# Reading a Nanobody Interface: Ribosomal Protein L22

Target, the 50S ribosomal protein L22 from a Thermodesulfobacteriota bacterium: MAKKNDKPYLLMKAVGALEKHRNLNEKEAFRIATVALQAVGLLRPRTQKLTRWGKILQRRMKISRAKRKRK

Starting nanobody: QVQLAETGGGLVQPGGARTLSCAASESISGFYLMGWYRQAPGKPRELVAEITGEDRIKYGDSLKGRFTISRDNAANTVNLQMNNLAPEDTALYYCNAELYRGGGFYSYWGQGTQVTVSS

In silico complex, binder last:
């Protein structure tokens, strides 16, 4: 069984955003967020592995987060 | 931004059939969820059918296999085939779509198309 803390940062952020958008339990939020990220090419089909574009976007998100924390 | 346009509504006799179509201003392949809802006067909006980007389908409880949702990627539409229509199916039918963009989730609605089933 895959550990929950093995999920990509991008997916974890999307889950949080989805929970603000809809009132979902954690299991449903992960399922729907996974499908949503797959639909826009950020996760590989039928997996929670980042695509090349997903890795690029995740890195940009982490850089932006670090900049906000320093300010 | 995303615009959804419903077509196919109108007057139909009991027992009749009708296909509703929802056209989107952007490729439907990017929407993780599209669906149809309906609302009769004085009643709450209810789910009719929804389809995910991986073609998982859910129907509203009261529809009993009379309705079929499908995706047509070539036409860039999501369609609702309605069969054996009855007066209780009279309602304003809305298209809905959801997508992930810019770090957030968004929901879009059409203006609706009226289906009227008269005896």

Every structure and every outcome given here is computed by a model; none has been measured in the laboratory.

## Step 1

Residues are numbered sequentially along each chain. In the binder's CDR1, Y32 packs against the target's I32, V35 and A36, while S29 only grazes A39. In CDR3, S107 just reaches H21. What happens with Y32->L, S29->M and S107->T together?

Prediction: the triple mutant scores far below the parent, which stays as it is. The model finds no dependable placement for it, so no new contacts can be read. Losing the aromatic ring of Y32 may matter, but the three mutations are not separated.

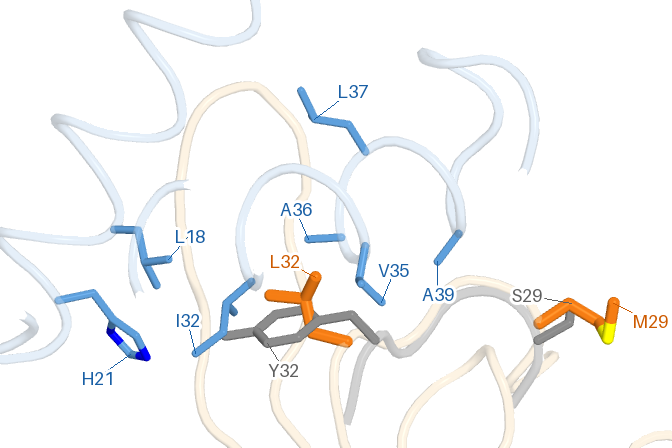
Y32->L and S29->M laid on the parent's pose, with old side chains gray, new ones orange and the target's L18, H21, I32, V35, A36, L37 and A39 blue. Dashes in these pictures mark polar contacts in a single prediction; some don't hold up in repeat predictions, and the text doesn't count them.

## Step 2

Three CDR3 residues change: E98->F, Y100->K and F105->I. In the parent, E98 forms a salt bridge with the target's R22. Y100 packs on A14, L37 and L42. F105 sits among A14, A17, L18, H21, A33 and A36, and its backbone hydrogen-bonds to H21. Does the new trio hold the target?

Prediction: binding is predicted to weaken greatly, and the parent is kept. Again the model settles on no reliable pose. One plausible factor is charge: F98 cannot pair with R22, and K100 brings a positive charge to a nonpolar patch. The shares of blame stay unknown.

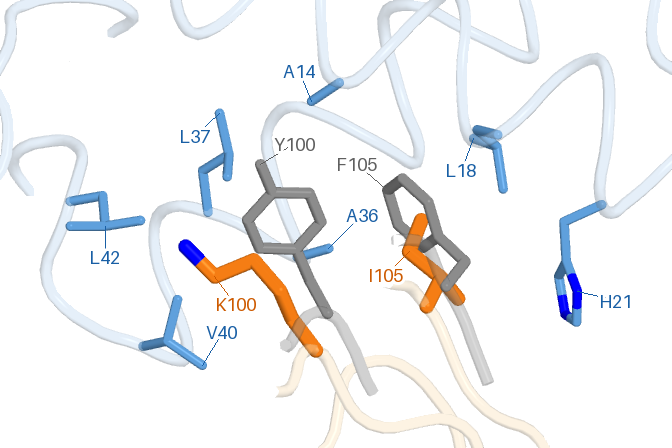
F105->I and Y100->K laid on the parent's pose, with the target's A14, L18, H21, A36, L37, V40 and L42.

## Step 3

G103, also in CDR3, has no side chain and makes only slight contact with the target's A17. What does the single mutation G103->D do?

Prediction: it scores far below the parent, so glycine stays. No trustworthy placement emerges for D103. The parent's contacts do not explain so large a drop, since G103 does little at the interface.

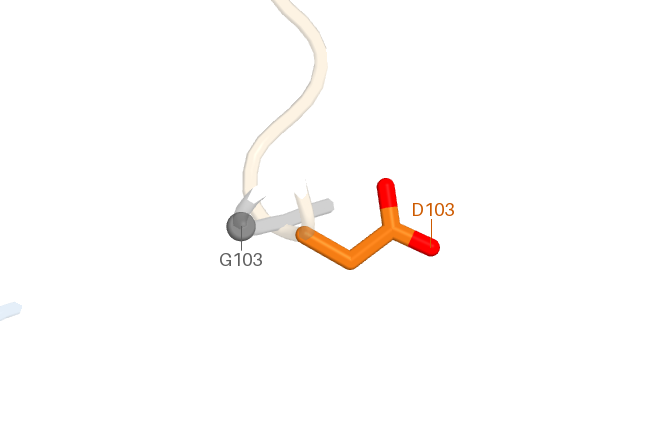
G103->D, with no target residue close enough to be drawn.

## Step 4

Now F31->W, Y100->L and F105->Y are combined. F31, in CDR1, has no steady contact with the target. Y100 packs on the target's A14, L37 and L42, and F105 fills the pocket lined by A14, A17, L18, H21, A33 and A36. Can these close relatives stand in?

Prediction: no; the combination is predicted to weaken binding by a large margin, and the parent stands. Its pose is too uncertain to yield contacts. Y105 adds a polar hydroxyl in mostly nonpolar surroundings, which may hurt, though the other two mutations could equally be responsible.

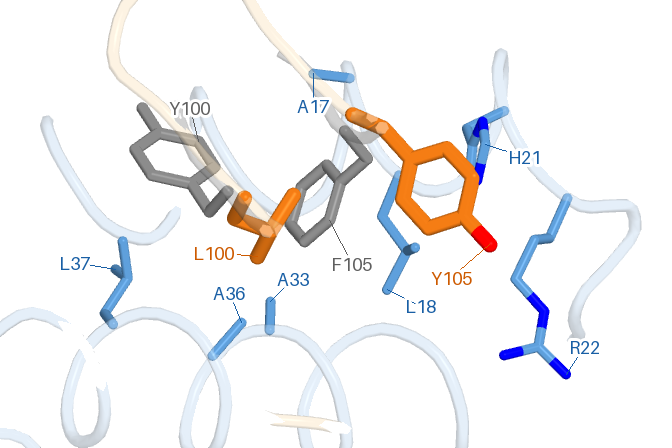
F105->Y and Y100->L laid on the parent's pose, with the target's A17, L18, H21, R22, A33, A36 and L37.

## Step 5

G30 in CDR1 lightly meets the target's A39 and V40. T52 in CDR2 has no steady contact. What follows from G30->R with T52->Y?

Prediction: the pair scores above the parent and is carried forward. R30 now packs on V40, and Y52 packs on I32. Larger side chains probably cover more of the target here, but this step cannot say which mutation helps more.

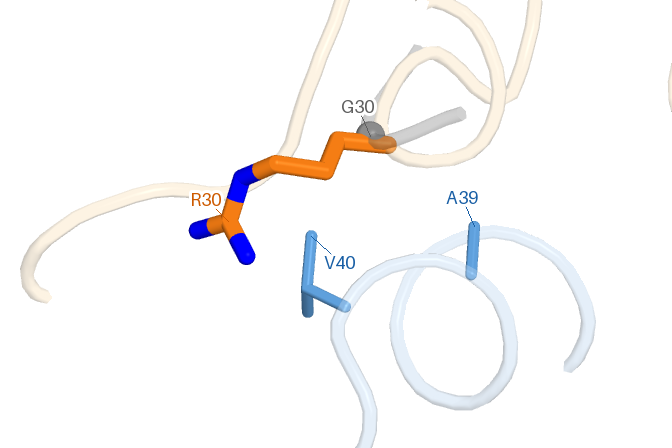
G30->R, with the target's A39 and V40.

## Step 6

R56 in CDR2 lies close to the target's R31, placing two positive charges near each other. What does R56->F change?

Prediction: this single mutation is predicted to strengthen binding, and F56 joins the parent. It packs on E28 and I32. The pose shifts: L33 now packs on R22, and Y52 hydrogen-bonds to R22 and packs on L24, while Y100 loses L42 and F105 loses A14. Relief from the like charges is a likely reason.

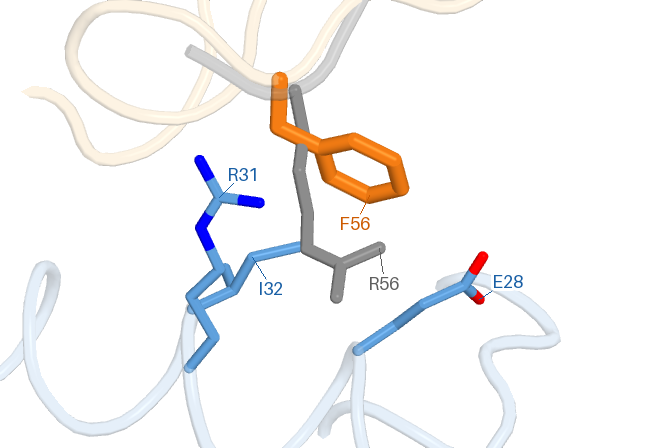
R56->F with the old binder laid on the new pose, showing the target's E28, R31 and I32.

## Step 7

The next set is R30->V and L33->E in CDR1, with E50->W in CDR2. R30 touches the target's A39 and V40 only lightly, L33 packs on R22, and E50 forms a salt bridge with R22. Is the set an improvement?

Prediction: it scores far below the parent, which remains unchanged. No pose is firm enough to show new contacts. W50 cannot replace E50's negative charge beside R22, a possible cause that this mixture does not isolate.

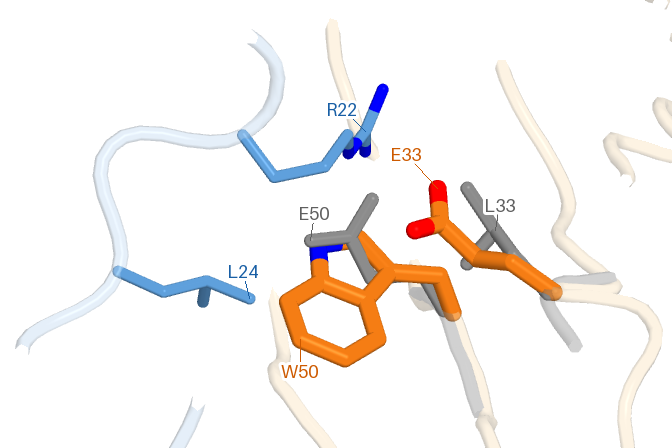
L33->E and E50->W laid on the parent's pose, with the target's R22 and L24.

## Step 8

In the current pose, Y32 packs on the target's L18, I32 and A36. What if it alone changes, Y32->H?

Prediction: the mutant scores level with the parent, so Y32 is retained. H32 keeps I32 and A36 but not L18. Elsewhere, K58 gains a hydrogen bond to the backbone of N23, and Y100 gains L10 and L42 but loses A17. Y52 loses its hydrogen bond to R22. Histidine is also aromatic, which may be why the swap is tolerated.

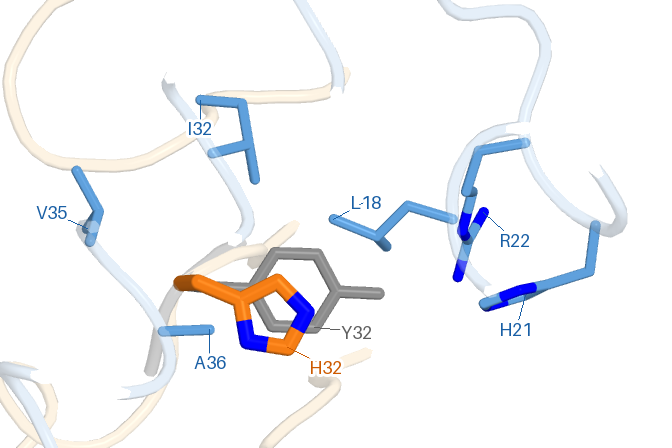
Y32->H, with the target's L18, H21, R22, I32, V35 and A36.

## Step 9

Y32->E, Y52->W and Y100->L arrive together, one in each CDR. Y32 packs on the target's L18, I32 and A36. Y52 hydrogen-bonds to R22 and packs on R22, L24 and I32. Y100 packs on A14, A17 and L37. How does the triple mutant fare?

Prediction: binding is predicted to weaken severely, and none of the three is kept. The model offers no confident arrangement to inspect. E32 would set a negative charge against nonpolar residues, a reasonable suspect among three.

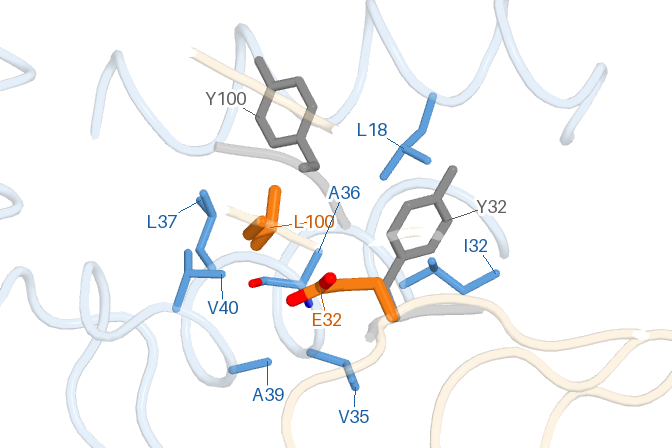
Y100->L and Y32->E laid on the parent's pose, with the target's L18, I32, V35, A36, L37, A39 and V40.

## Step 10

Y52 is now tested alone with Y52->G. It offers a hydrogen bond to the target's R22 and packing on R22, L24 and I32. How much rests on this side chain?

Prediction: a great deal, it seems. The mutant scores far below the parent, and Y52 stays. No reliable pose is left to examine. Glycine has no side chain to replace those contacts, and because nothing else changes, the loss traces to this position.

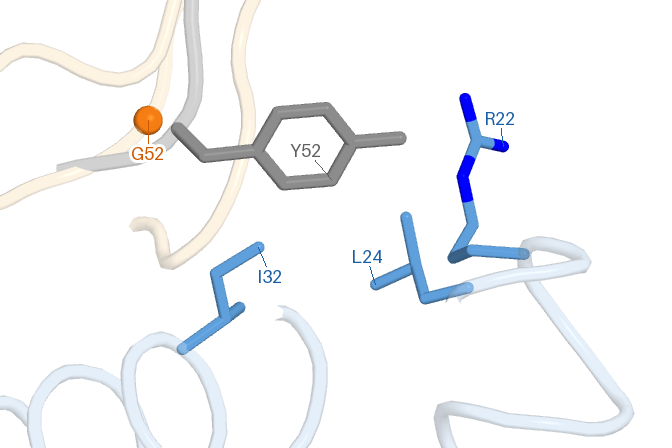
Y52->G laid on the parent's pose, with the target's R22, L24 and I32.

## Step 11

L33->D, E50->W and F105->W come as a group. L33 packs on the target's R22, E50 pairs with R22 through a salt bridge, and F105 packs on A17, L18 and H21. Does the group suit the site?

Prediction: it is predicted to weaken binding greatly, so the parent carries on. The new side chains have no dependable placement. Tryptophan is larger than phenylalanine and may crowd the spot at 105, but the other two mutations cloud that reading.

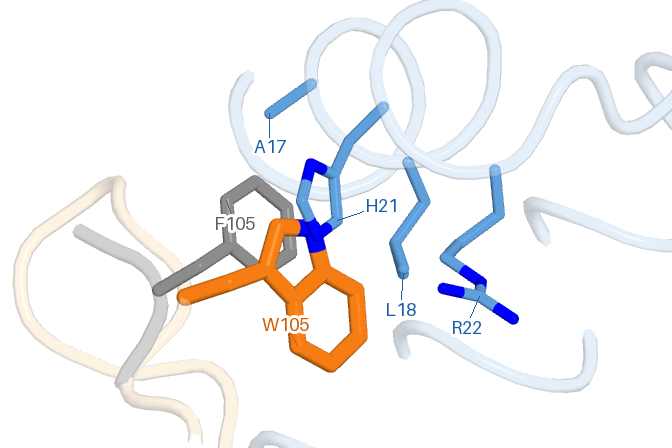
F105->W laid on the parent's pose, with the target's A17, L18, H21 and R22.

## Step 12

CDR3 takes Y100->V, G102->F and F105->H. Y100 packs on the target's A14, A17 and L37; G102 skims L10, L42 and L57; F105 packs on A17, L18 and H21. What is the result?

Prediction: the mutant scores far below the parent, and all three changes are dropped. Its contacts cannot be read with any confidence. Valine is much smaller than tyrosine and would probably cover less of the surface, though the fault may lie with any of the three.

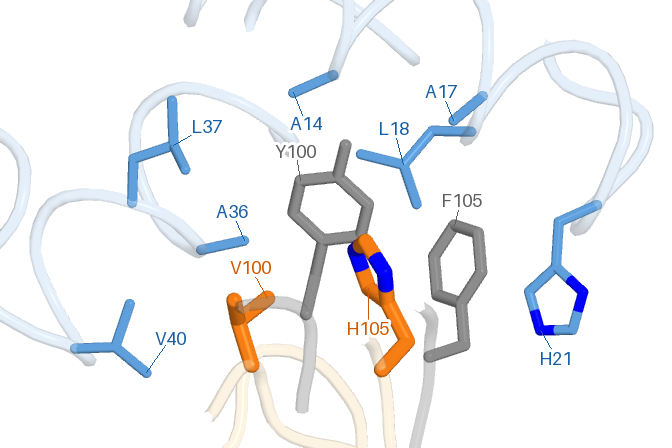
Y100->V and F105->H laid on the parent's pose, with the target's A14, A17, L18, H21, A36, L37 and V40.

## Step 13

Y100 is now changed alone, Y100->I. The tyrosine packs on the target's A14, A17 and L37. Can another nonpolar side chain do its work?

Prediction: the single mutation is predicted to weaken binding greatly, and Y100 stays. The pose moves, and I100 packs on L10 and L57 instead. Y32 gains V40 but loses L18 and I32; Y37 gains a hydrogen bond to R22 and E50 packs on R22, while Y52 loses its hydrogen bond there. Isoleucine lacks the aromatic ring, so being nonpolar is apparently not enough.

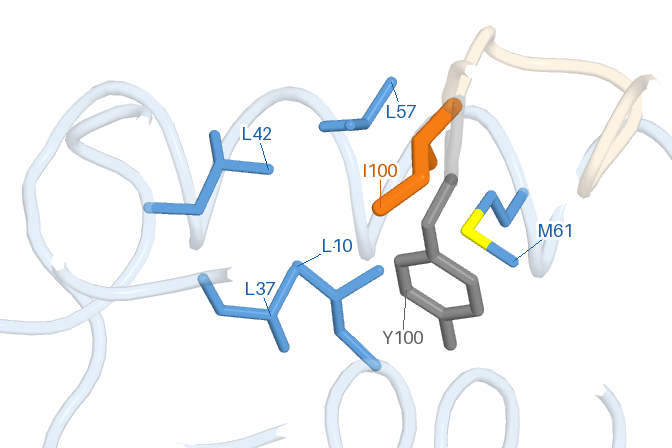
Y100->I with the old binder laid on the new pose, showing the target's L10, L37, L42, L57 and M61.

## Step 14

The mutations are D55->K in CDR2 with E98->L and G102->N in CDR3. D55 forms a salt bridge with the target's R31. E98 forms one with R22 and hydrogen-bonds to H21. G102 lightly touches L10, L42 and L57. What do the swaps cost or gain?

Prediction: together they score far below the parent, which is kept. K55 has no steady contact, L98 packs on H21, and N102 packs on R60 and shares a backbone-to-backbone hydrogen bond with M61. As the pose shifts, Y32 gains A14, A33 and L37 but loses I32, and both L33 and Y52 lose contacts with R22. Removing two negative charges that face arginines may contribute.

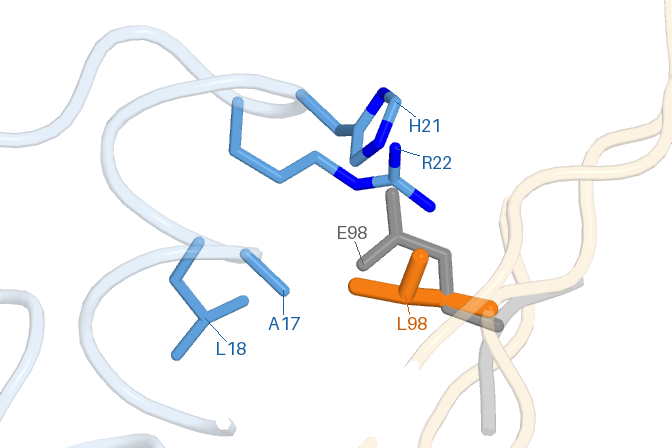
E98->L with the old binder laid on the new pose, showing the target's A17, L18, H21 and R22.

## Step 15

Next come L33->F, D55->N and E98->T. L33 packs on the target's R22, D55 pairs with R31, and E98 meets both H21 and R22. Do these milder replacements fit?

Prediction: binding is again predicted to weaken by a wide margin, and the parent holds. F33 packs on L18, I32 and A36, N55 touches nothing steadily, and T98 hydrogen-bonds to R22. Y32 moves from L18 and I32 to V40, K58 packs on L24, and N96 hydrogen-bonds to R22 as Y52 loses that bond. F33 is bulkier and takes up the residues Y32 gives up, so it may displace the tyrosine.

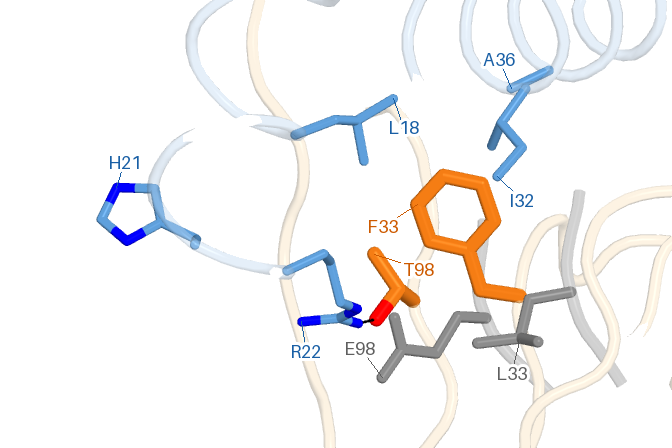
L33->F and E98->T, with the target's L18, H21, R22, I32 and A36.

## Step 16

G53->L and F56->M in CDR2 join G103->D in CDR3. G53 lightly touches the target's V35, F56 packs on E28 and I32, and G103 now has no steady contact. Where does this leave the design?

Prediction: the trio scores above the parent, and all three mutations are carried forward. L53 packs on V35, M56 keeps E28 and I32, and D103 comes just within reach of L57. E54 also packs on V35, while the salt bridges from D55 to R31 and from E98 to R22 disappear. Added nonpolar contact from L53 may help, but no single mutation earns the credit.

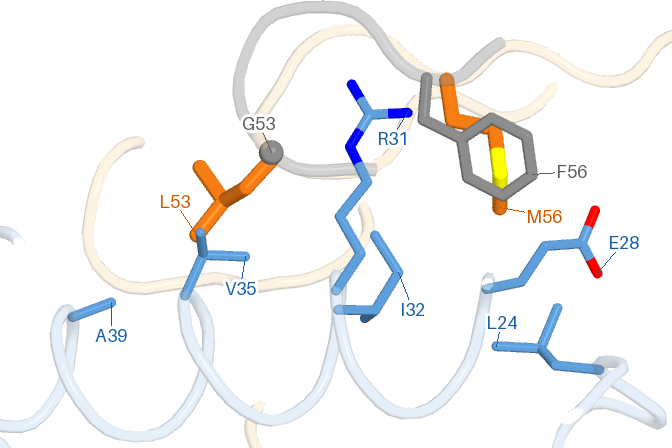
F56->M and G53->L, with the target's L24, E28, R31, I32, V35 and A39.

## The final design

The best design carries G30->R, T52->Y, G53->L, R56->M (by way of F56) and G103->D, and is predicted to bind far more strongly than the start: QVQLAETGGGLVQPGGARTLSCAASESISRFYLMGWYRQAPGKPRELVAEIYLEDMIKYGDSLKGRFTISRDNAANTVNLQMNNLAPEDTALYYCNAELYRGDGFYSYWGQGTQVTVSS

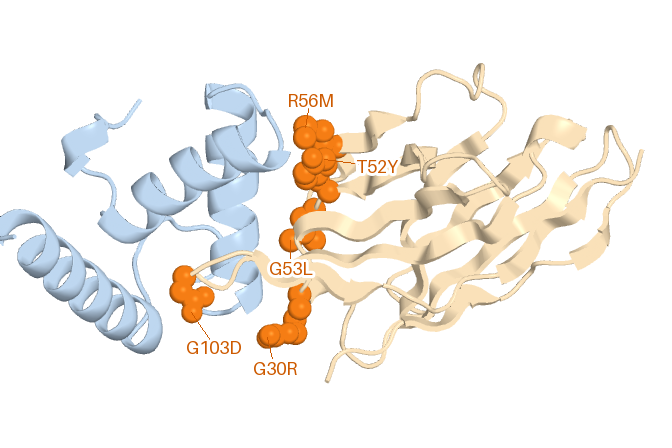
The whole final complex, target pale blue and binder pale orange, with side chains that differ from the start as orange spheres.

## What this target wants from a binder

The predictions favor a binder that covers the target's nonpolar helix surfaces with aromatic and aliphatic side chains and places negative charge near R22.

The clearest lessons come from single mutations. Position 52 wants tyrosine, which reaches R22, L24 and I32; glycine there is heavily penalized. Position 100 also wants tyrosine, against A14, A17 and L37, and isoleucine does not replace it. Position 32 accepts tyrosine or histidine about equally. Position 56 is better without arginine near R31; phenylalanine improves on it, and methionine works in the final combination.

Other lessons are less certain, because the mutations came in groups. F105 packs on A17, L18 and H21, and no set that replaces it succeeds. The same holds for L33 and E50 beside R22, and for E98, which hydrogen-bonds to H21 in the final model. L53 and E54 add packing on V35.

Avoid giving up several of these anchors at once. Treat position 103 with care: aspartate fails alone in the starting design yet is accepted in the final set, so a mutation's predicted effect can depend on its surroundings. Salt bridges, too, are not all essential, since the final design loses D55's link to R31 and still scores best.